Designing a Minibinder for Protein Adenylyltransferase MntA

The target is protein adenylyltransferase MntA from Shewanella oneidensis: MQQLNENKIIKLLRDNIPKLQLIYLFGSYSQGTQHRNSDIDIAVLAADTLDNIARWELAQKLASALDSDVDLVDLRSASTVLCQQVVTQGKQLWGTQQDDELFAVKTISMYQHLQAERQAIIDDVMANTAAKAHRGESL

The starting binder is: SLEEELEMDLETYARVIRIYQRWADAAEDEGEKKTFLSIRDSLAVTSGEIAVAYEAVKAANNQ

Predicted structure:
């Protein structure tokens, strides 16, 4: 397991992001599956959406400080799937427990909207599984 | 994969169910406590339905 300087990450992000609420480590570094060429996946939530240029510049500053490639994600504009990955597999580096819990609650609401889109696929799988069980018992 | 998506859903639901339980335990207002428990119970029903689908998908993938 490669060791990461979390305090340096926290300081750089807090110094450069106004109204910062949450910092997460996610991806391979949060799960302990990183290798030497793994990106460091960092997610942040602030009161306002980050400017894309400022986010890119901050990712480069982090990469230089950490001597590794860094992917810096703004959770306020991230995809539903990415937010769920952070909620389930992320390690909170900084922020209050209340802000972390509110983010998790908001993320489940976003996922509930996606459920309808895949329901037909789930229904087909369940119907096919039931049909196979009946054919195995027929005669 | 659909199996991985459903597994992540179950993990998300489990975490949020625990959050609402904790909020209910901490609530001093009885109405607020009942609201949190009601939400927790609704999420638990949905989580059970997802678990059934997850097992069916997992079984189909193991064939």
């Amino acid at each position: 397991m490669q060791q990461l300087n979390e305090n340096k990450i926290i300081k750089l992000l807090r110094d450069n992001i106004p109204k910062l609420q949450l910092i997460y480590l996610f991806g391979s570094y949060s799960q302990g599956t990183q290798h030497r060429n793994s990106d460091i996946d960092i997610a942040v939530l602030a009161a306002d959406t980050l400017d894309n240029i400022a986010r890119w510049e901050l990712a480069q500053k982090l990469a230089s400080a950490l001597d590794s490639d860094v992917d810096l994600v703004d959770l306020r504009s991230a995809s539903t799937v990415l937010c769920q990955q952070v909620v389930t597999q992320g390690k909170q580096l900084w922020g209050t427990q209340q802000d972390d819990e509110l983010f998790a609650v908001k993320t489940i609401s976003m996922y509930q909207h996606l459920q309808a889109e895949r329901q037909a696929i789930i229904d087909d799988v369940m119907a096919n599984t039931a049909a196979k069980a009946h054919r195995g018992e027929s005669l | 994969s659909l199996e991985e998506e459903l597994e992540m859903d179950l993990e998300t639901y489990a975490r949020v169910i625990r959050i609402y339980q904790r909020w209910a335990d901490a609530a001093e207002d009885e109405g607020e406590k009942k609201t949190f428990l009601s939400i927790r119970d609704s999420l638990a029903v949905t989580s059970g339905e997802i678990a059934v689908a997850y097992e069916a998908v997992k079984a189909a993938n193991n064939q």

Every structure and outcome here is a computed prediction, and nothing has been measured in a laboratory.

1. Problem: Tyr13, on the binder's first helix, rests against target Ile108 and hydrogen bonds to target Gln112. How does swapping Tyr13 to Leu change affinity?

Solution: It is predicted to lower it, so the starting binder remains the parent sequence, the best so far and the basis for the next design. Leucine still reaches Ile108 but has no hydroxyl to offer Gln112, which may explain the loss.

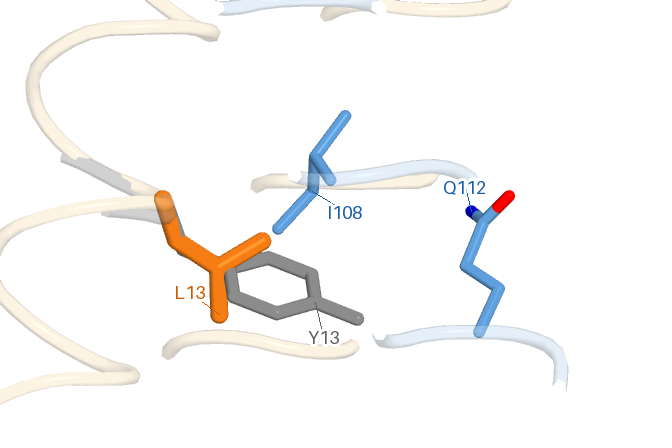
Tyr13 to Leu, with the old side chain in gray, the new one in orange, and target Ile108 and Gln112 in blue. Only one of the repeated predictions is pictured each time, with dashes for its possible hydrogen bonds; the text counts only contacts that most of the models share.

2. Problem: Binder Met8 lies against target Gln84 and Gln85, with a backbone hydrogen bond to Gln84. What consequence does Met8 to His have for binding?

Solution: Predicted binding becomes weaker, and the swap is dropped. Histidine only grazes target Gln84, Thr88 and Gln89. A stiff, polar ring probably cannot follow this surface as flexible methionine does.

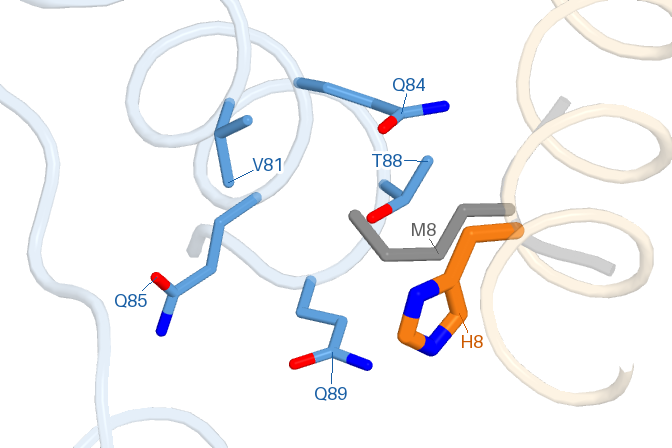
Met8 to His beside target Gln84, Gln85, Thr88 and Gln89.

3. Problem: Binder Asp9 hydrogen bonds to target Gln84, touches Tyr111 and forms a salt bridge with Arg118. Binder Val16 sits among target Ala104, Val105 and Ile108. Do Asp9 to Glu and Val16 to Leu together compromise binding?

Solution: Yes, modelled binding is compromised, and the parent sequence stays. Glu9 merely brushes target Tyr111 and Gln112, while Leu16 loses Ala104. Both swaps keep the chemistry but lengthen the side chain, so a poorer fit at either site could be responsible.

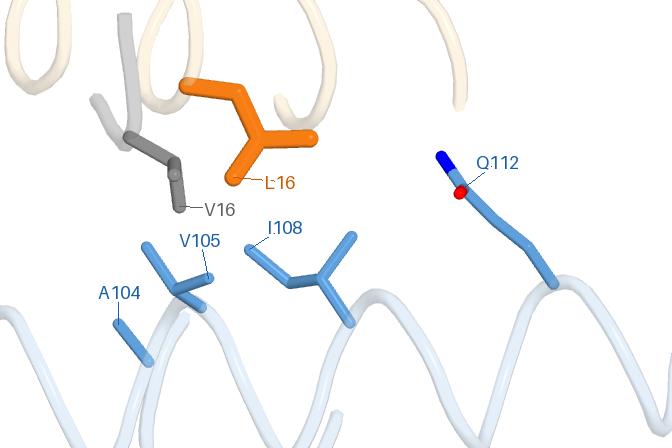
Val16 to Leu with target Ala104, Val105, Ile108 and Gln112.

4. Problem: Binder Tyr20, on the first helix, leans on target Val105. What binding outcome should we expect from Tyr20 to Leu?

Solution: A large improvement is predicted, and this design becomes the parent sequence. Leu20 still meets Val105. Along the helix, binder Met8 shifts from target Gln84 and Gln85 to Thr88 and Gln89, and binder Thr12 gains a hydrogen bond to Thr88. The smaller hydrophobic side chain may let the whole helix settle more comfortably.

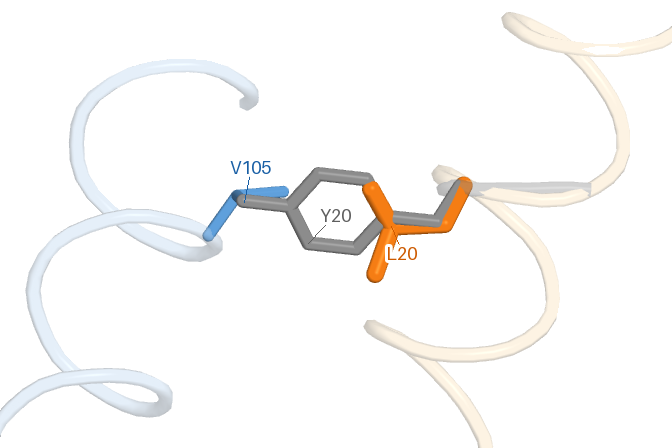
Tyr20 to Leu at target Val105, with the old binder laid onto the new pose.

5. Problem: Binder Tyr13 now rests on target Ile108, and Ala56, on the binder's second helix, grazes target Met126. True or false: Tyr13 to Leu with Ala56 to Leu changes binding very little?

Solution: False; predicted binding deteriorates sharply, and neither swap is kept. The binder cannot be placed reliably on the target, so there are no new contacts to interpret. Leu13 is unfavorable alone in design 1, but Leu56 may add to the damage.

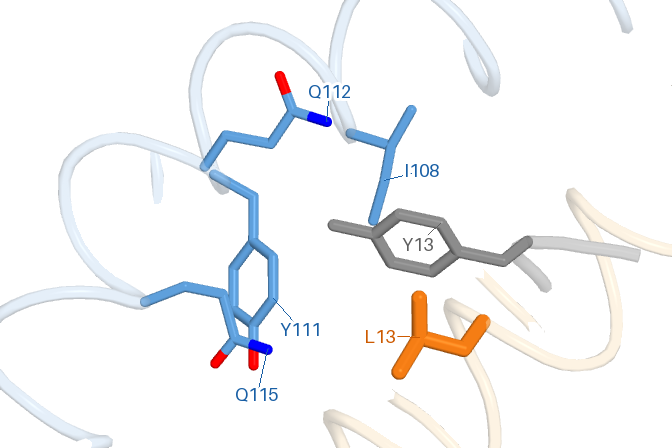
Tyr13 to Leu near target Ile108, Tyr111, Gln112 and Gln115.

6. Problem: Binder Glu7 has no lasting contact with the target, while binder Thr12 hydrogen bonds to target Thr88 and touches Ile108. What's the binding verdict on Glu7 to Lys with Thr12 to Ser?

Solution: Favorable: stronger binding is predicted, and both swaps enter the parent sequence. Lys7 also finds no partner. Ser12 hydrogen bonds to target Gln84 and nestles against Gln84, Thr88 and Ile108, and binder Tyr13 picks up target Tyr111. Shedding a methyl group while keeping the hydroxyl may allow a closer fit, though neither swap is tested alone.

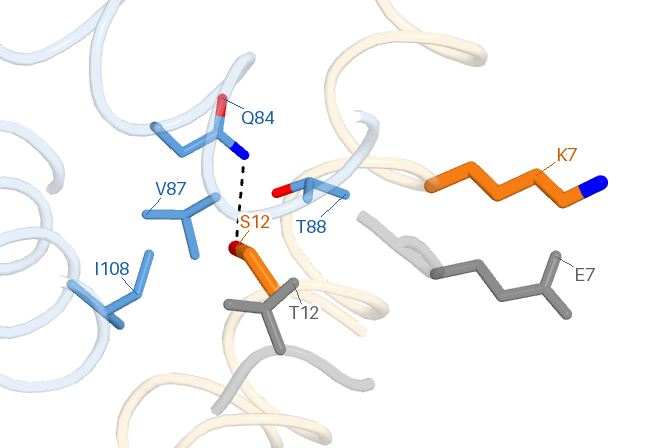
Thr12 to Ser and Glu7 to Lys, with target Gln84, Val87, Thr88 and Ile108.

7. Problem: Glu30, on the binder's second helix, does not engage the target. How does Glu30 to Ala change affinity?

Solution: It is expected to leave it about the same, and the parent sequence keeps Glu30. Alanine makes no contact either, which suggests that this charge matters little to the interface.

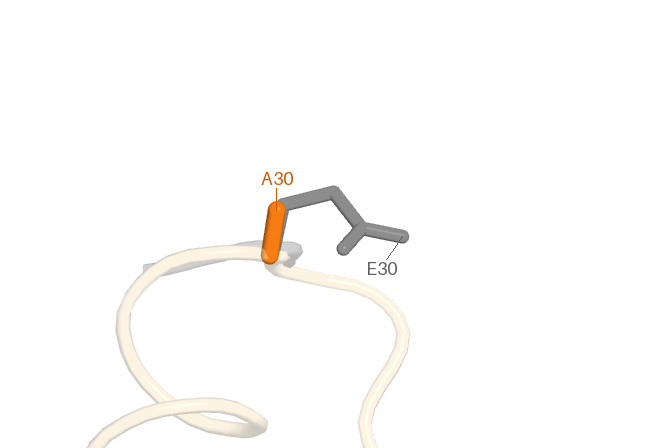
Glu30 to Ala, with no target residue near enough to draw.

8. Problem: Binder Leu2 just brushes target Arg118, and binder Ala56 now has no regular partner. What do Leu2 to Val and Ala56 to Met do to binding?

Solution: Very little; computed binding is essentially unchanged, and neither is adopted. Val2 skims target Ile122, and Met56 finds no hold despite its length. Both positions seem to lie on the fringe of the interface.

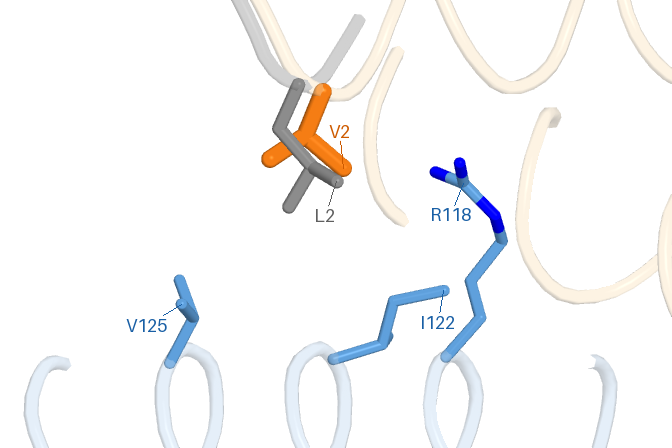
Leu2 to Val near target Arg118, Ile122 and Val125.

9. Problem: Binder Asp9 now hydrogen bonds to target Gln84 and Tyr111 and pairs with the charge of Arg118, while binder Ala56 remains unengaged. Does Asp9 to Asn with Ala56 to Val compromise binding?

Solution: Yes, in the prediction it does, so the parent sequence stands. Asn9 keeps only the bond to Gln84, Val56 makes no contact, and binder Ser12 loses its hold on target Gln84, Thr88 and Ile108. Disturbance of the network around positions 9 and 12 is a plausible cause, though Val56 cannot be cleared.

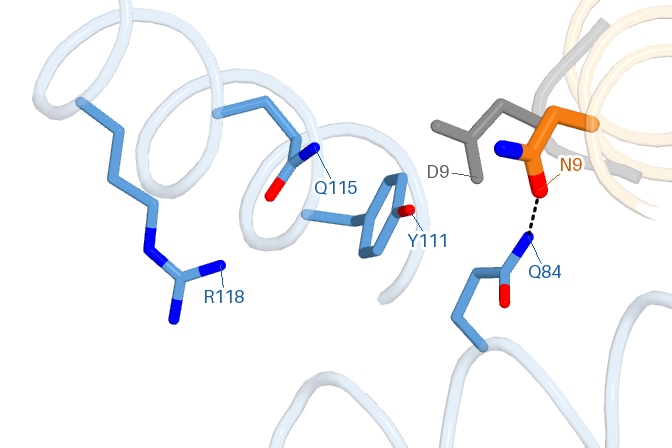
Asp9 to Asn among target Gln84, Tyr111, Gln115 and Arg118.

10. Problem: Binder Glu11 lightly touches target Thr88, and Val45, on the binder's second helix, has no consistent contact. What outcome should we expect from Glu11 to Gln with Val45 to Ala?

Solution: Predicted binding improves on the parent sequence, and both swaps are carried forward. Gln11 skims target Thr88 and Gln89, Ala45 stays unengaged, and binder Met8 regains target Gln85. These small shifts do not clearly explain the gain or show which swap supplies it.

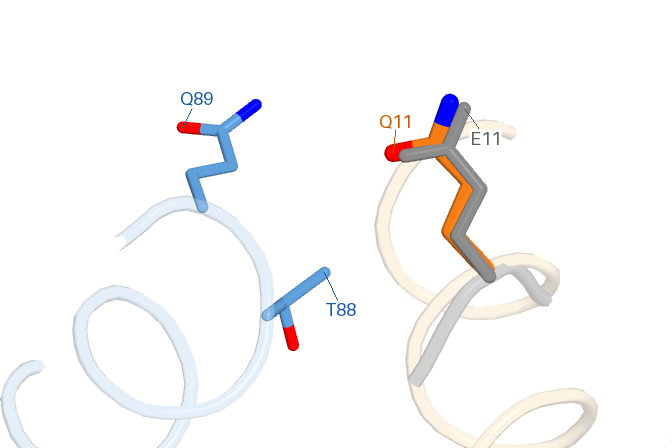
Glu11 to Gln beside target Thr88 and Gln89.

11. Problem: Binder Ser12 hydrogen bonds to target Gln84 and touches Thr88 and Ile108. Binder Arg15 bonds to the backbone of target Val87 and forms a salt bridge with Asp100. True or false: Ser12 to His with Arg15 to Leu changes binding very little?

Solution: False; modelled binding deteriorates greatly, and the design is set aside. His12 keeps the Gln84 bond and reaches further, to target Val87, Thr107 and the backbone of Ala104. Leu15 loses arginine's polar links and only brushes Val87 and Ala104. Crowding at position 12, the lost links at 15, or both may be to blame.

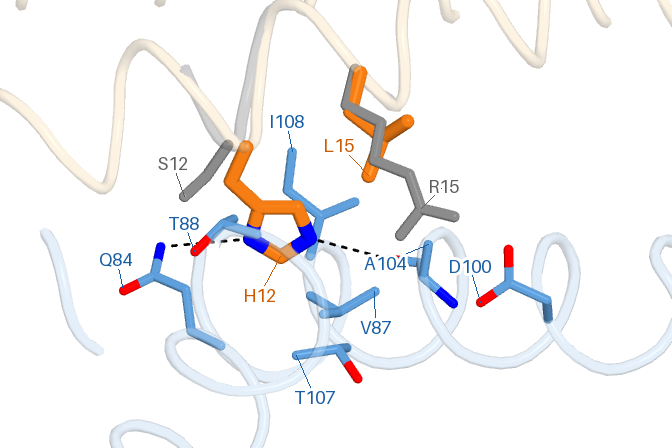
Ser12 to His and Arg15 to Leu, with target Gln84, Val87, Asp100, Ala104 and Ile108.

12. Problem: Phe36, on the binder's second helix, makes no sustained contact with the target. What's the binding verdict on Phe36 to Tyr?

Solution: Mildly favorable: predicted binding is slightly stronger, and Tyr36 joins the parent sequence. It too stays off the target, although binder Met8 picks up target Gln84. Any benefit from the added hydroxyl is presumably indirect.

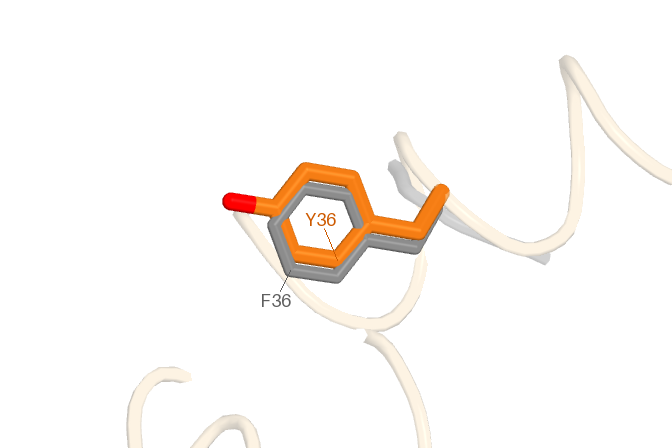
Phe36 to Tyr, with no target residue close enough to appear.

13. Problem: Binder Ser12 still sits against target Thr88 and Ile108, bonded to Gln84. How does Ser12 to His, on its own, change affinity?

Solution: It lowers predicted affinity by a large margin, so serine stays. Histidine hydrogen bonds to Gln84 and Thr88 but leaves Ile108, and binder Met8 loses its packing against target Gln84, Gln85 and Thr88. The ring is probably too bulky here, making its own bonds at a neighbor's expense.

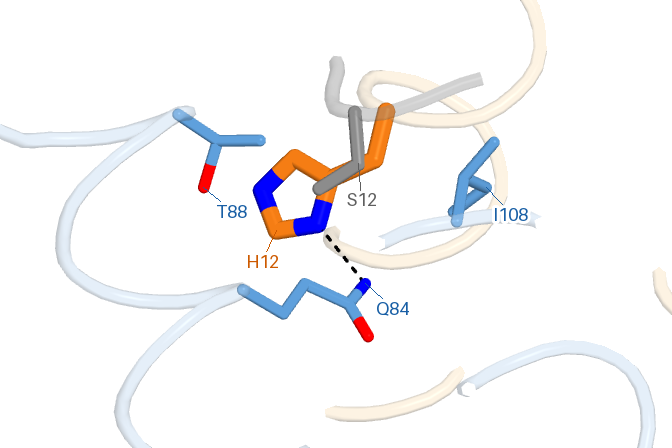
Ser12 to His among target Gln84, Thr88 and Ile108.

14. Problem: Binder Ile19 lies against target Glu101 and Val105, and binder Ile50, on the second helix, grazes target Gln115. What consequence does Ile19 to Phe with Ile50 to Asn have for binding?

Solution: None to speak of in the prediction, and the parent sequence is retained. Phe19 keeps isoleucine's partners and adds target Ala104, while Asn50 hydrogen bonds to Gln115. Position 19 appears to have room for a larger hydrophobic group, unless the two swaps offset each other.

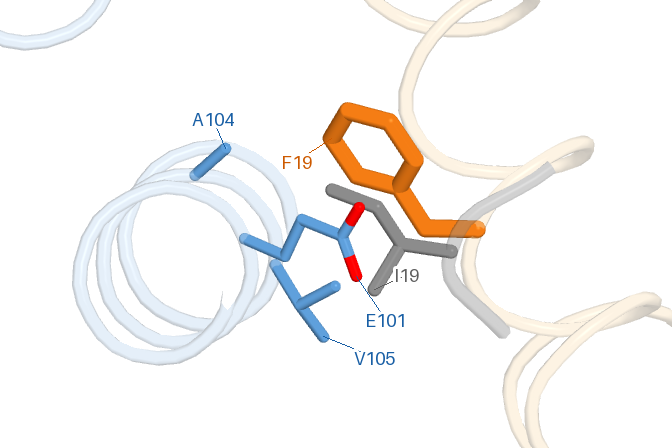
Ile19 to Phe against target Glu101, Ala104 and Val105.

15. Problem: Binder Ile19 touches target Glu101 and Val105, while Thr46, on the binder's second helix, rests on target Gln112 and hydrogen bonds to it. Do Ile19 to Arg and Thr46 to His compromise binding?

Solution: Yes, computed binding is severely compromised, and both are discarded. No trustworthy arrangement of the complex emerges, so contacts cannot tell us why. A charge beside hydrophobic Val105 or a ring crowding Gln112 are possibilities only.

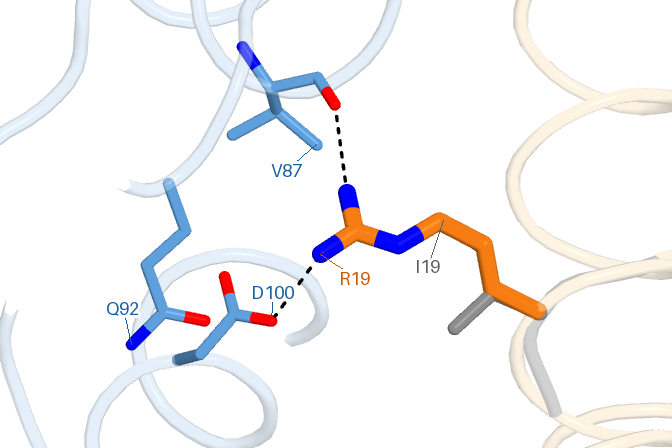
Ile19 to Arg with target Val87, Gln92 and Asp100, the old binder overlaid on the new pose.

16. Problem: Binder Arg22 forms a salt bridge with target Glu101, and binder Ile50 just reaches target Gln115. What is the expected outcome of Arg22 to Asn with Ile50 to Ser?

Solution: Binding is predicted to improve slightly, and this design becomes the parent sequence. Neither new residue holds on to the target. Binder Gln11 gains a hydrogen bond to target Gln89, while binder Tyr13 slips off target Tyr111 and Gln112. The salt bridge seems dispensable, perhaps because exposed charges are already well served by water, but the source of the gain is unclear.

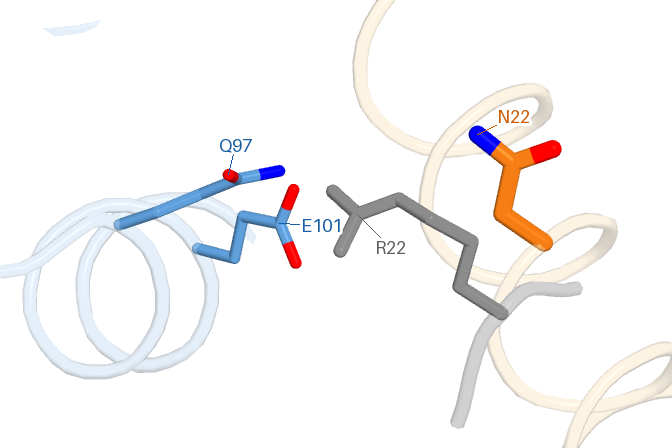
Arg22 to Asn near target Gln97 and Glu101.

17. Problem: Binder Asp9 touches and hydrogen bonds to target Tyr111 and pairs with Arg118. Binder Ala53, on the second helix, skims target Ile122. True or false: Asp9 to Thr with Ala53 to Ile changes binding very little?

Solution: False; predicted binding falls steeply, and the parent sequence stays. Thr9 holds Tyr111 without the salt bridge, and Ile53 finds no stable contact. Binder Gln11 and Ser12 lose their hydrogen bonds to target Gln89 and Thr88, and binder Leu20 leaves target Val105. Both new side chains branch close to the backbone, and either might unsettle how the helices sit.

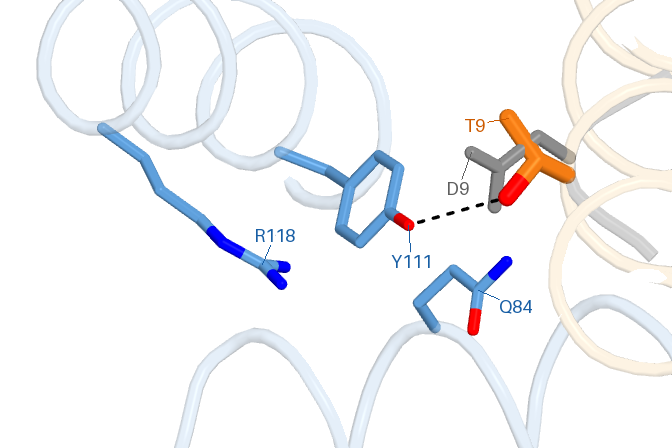
Asp9 to Thr with target Gln84, Tyr111 and Arg118.

18. Problem: Binder Asp9 again starts out bonded to target Tyr111 and paired with Arg118. What's the binding verdict on Asp9 to Ser alone?

Solution: Indifferent: no real change is predicted, and Asp9 is kept. Serine gives up the salt bridge but preserves the packing and hydrogen bond with Tyr111. The charge therefore looks inessential here, and the losses in designs 3, 9 and 17 may owe more to side chain shape or to the accompanying swaps.

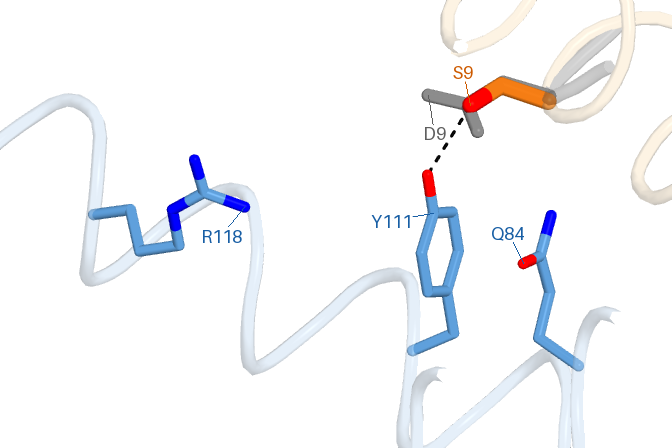
Asp9 to Ser with target Gln84, Tyr111 and Arg118.

19. Problem: Trp23, on the binder's first helix, covers target Glu101, Leu102 and Val105 and hydrogen bonds to Glu101. How does Trp23 to His change affinity?

Solution: It is expected to lower it, and tryptophan stays. Histidine keeps the hydrogen bond but none of the packing, and binder Ile19 also loses Val105. The broad surface of tryptophan's ring system is probably what counts.

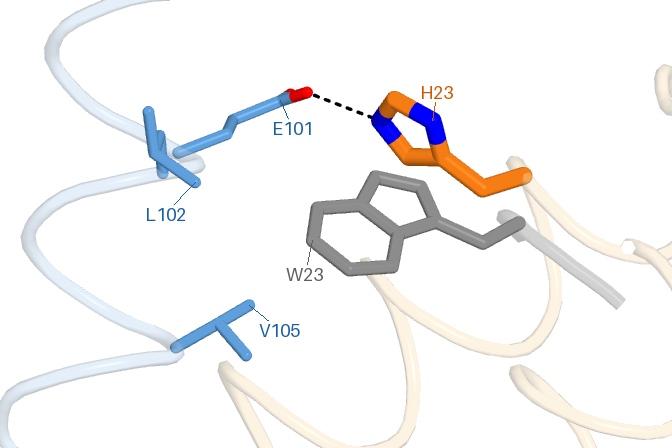
Trp23 to His beside target Glu101, Leu102 and Val105.

The best sequence overall is that of design 16: SLEEELKMDLQSYARVIRILQNWADAAEDEGEKKTYLSIRDSLAATSGESAVAYEAVKAANNQ

It carries Glu7 to Lys, Glu11 to Gln, Thr12 to Ser, Tyr20 to Leu, Arg22 to Asn, Phe36 to Tyr, Val45 to Ala and Ile50 to Ser. It is predicted to bind far better than the starting binder, with a confidently modelled interface.

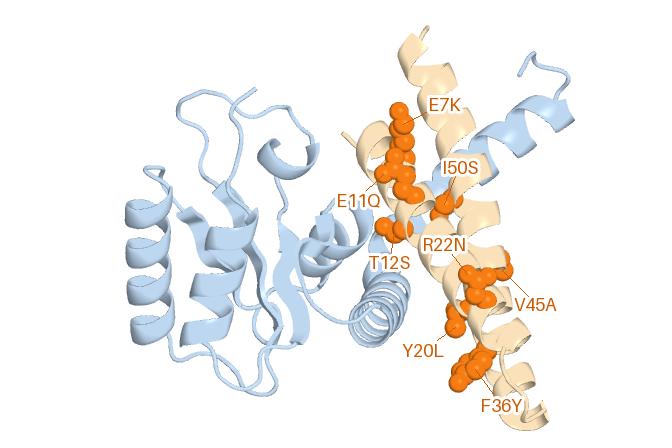
The final complex, with the target in pale blue, the binder in pale orange, and side chains that differ from the start as orange spheres.

What, then, does MntA want from a binder? The predictions favor an interface carried by the binder's first helix. Hydrophobic Val16, Ile19, Leu20 and Trp23 gather around target Val105, with leucine much preferred to tyrosine at 20 and tryptophan to histidine at 23. Earlier in that helix, they favor flexible Met8 across target Gln84, Gln85, Thr88 and Gln89, a small hydrogen bonding residue such as Asp or Ser at 9 for target Tyr111, and compact Ser12 and aromatic Tyr13 against target Ile108. Binder Arg15, which reaches target Val87 and Asp100, and binder Thr46, which joins Ser42 and Leu43 of the second helix at target Gln112, look worth keeping, though neither is swapped alone.

The predictions disfavor histidine at binder positions 8, 23 and especially 12, and leucine at 13. Paired swaps also suggest caution with Glu, Asn or Thr at 9, Leu at 16 and Arg at 19. Overall, they appear to reward side chains sized to let the first helix sit closely, more than added bulk or the preservation of every salt bridge.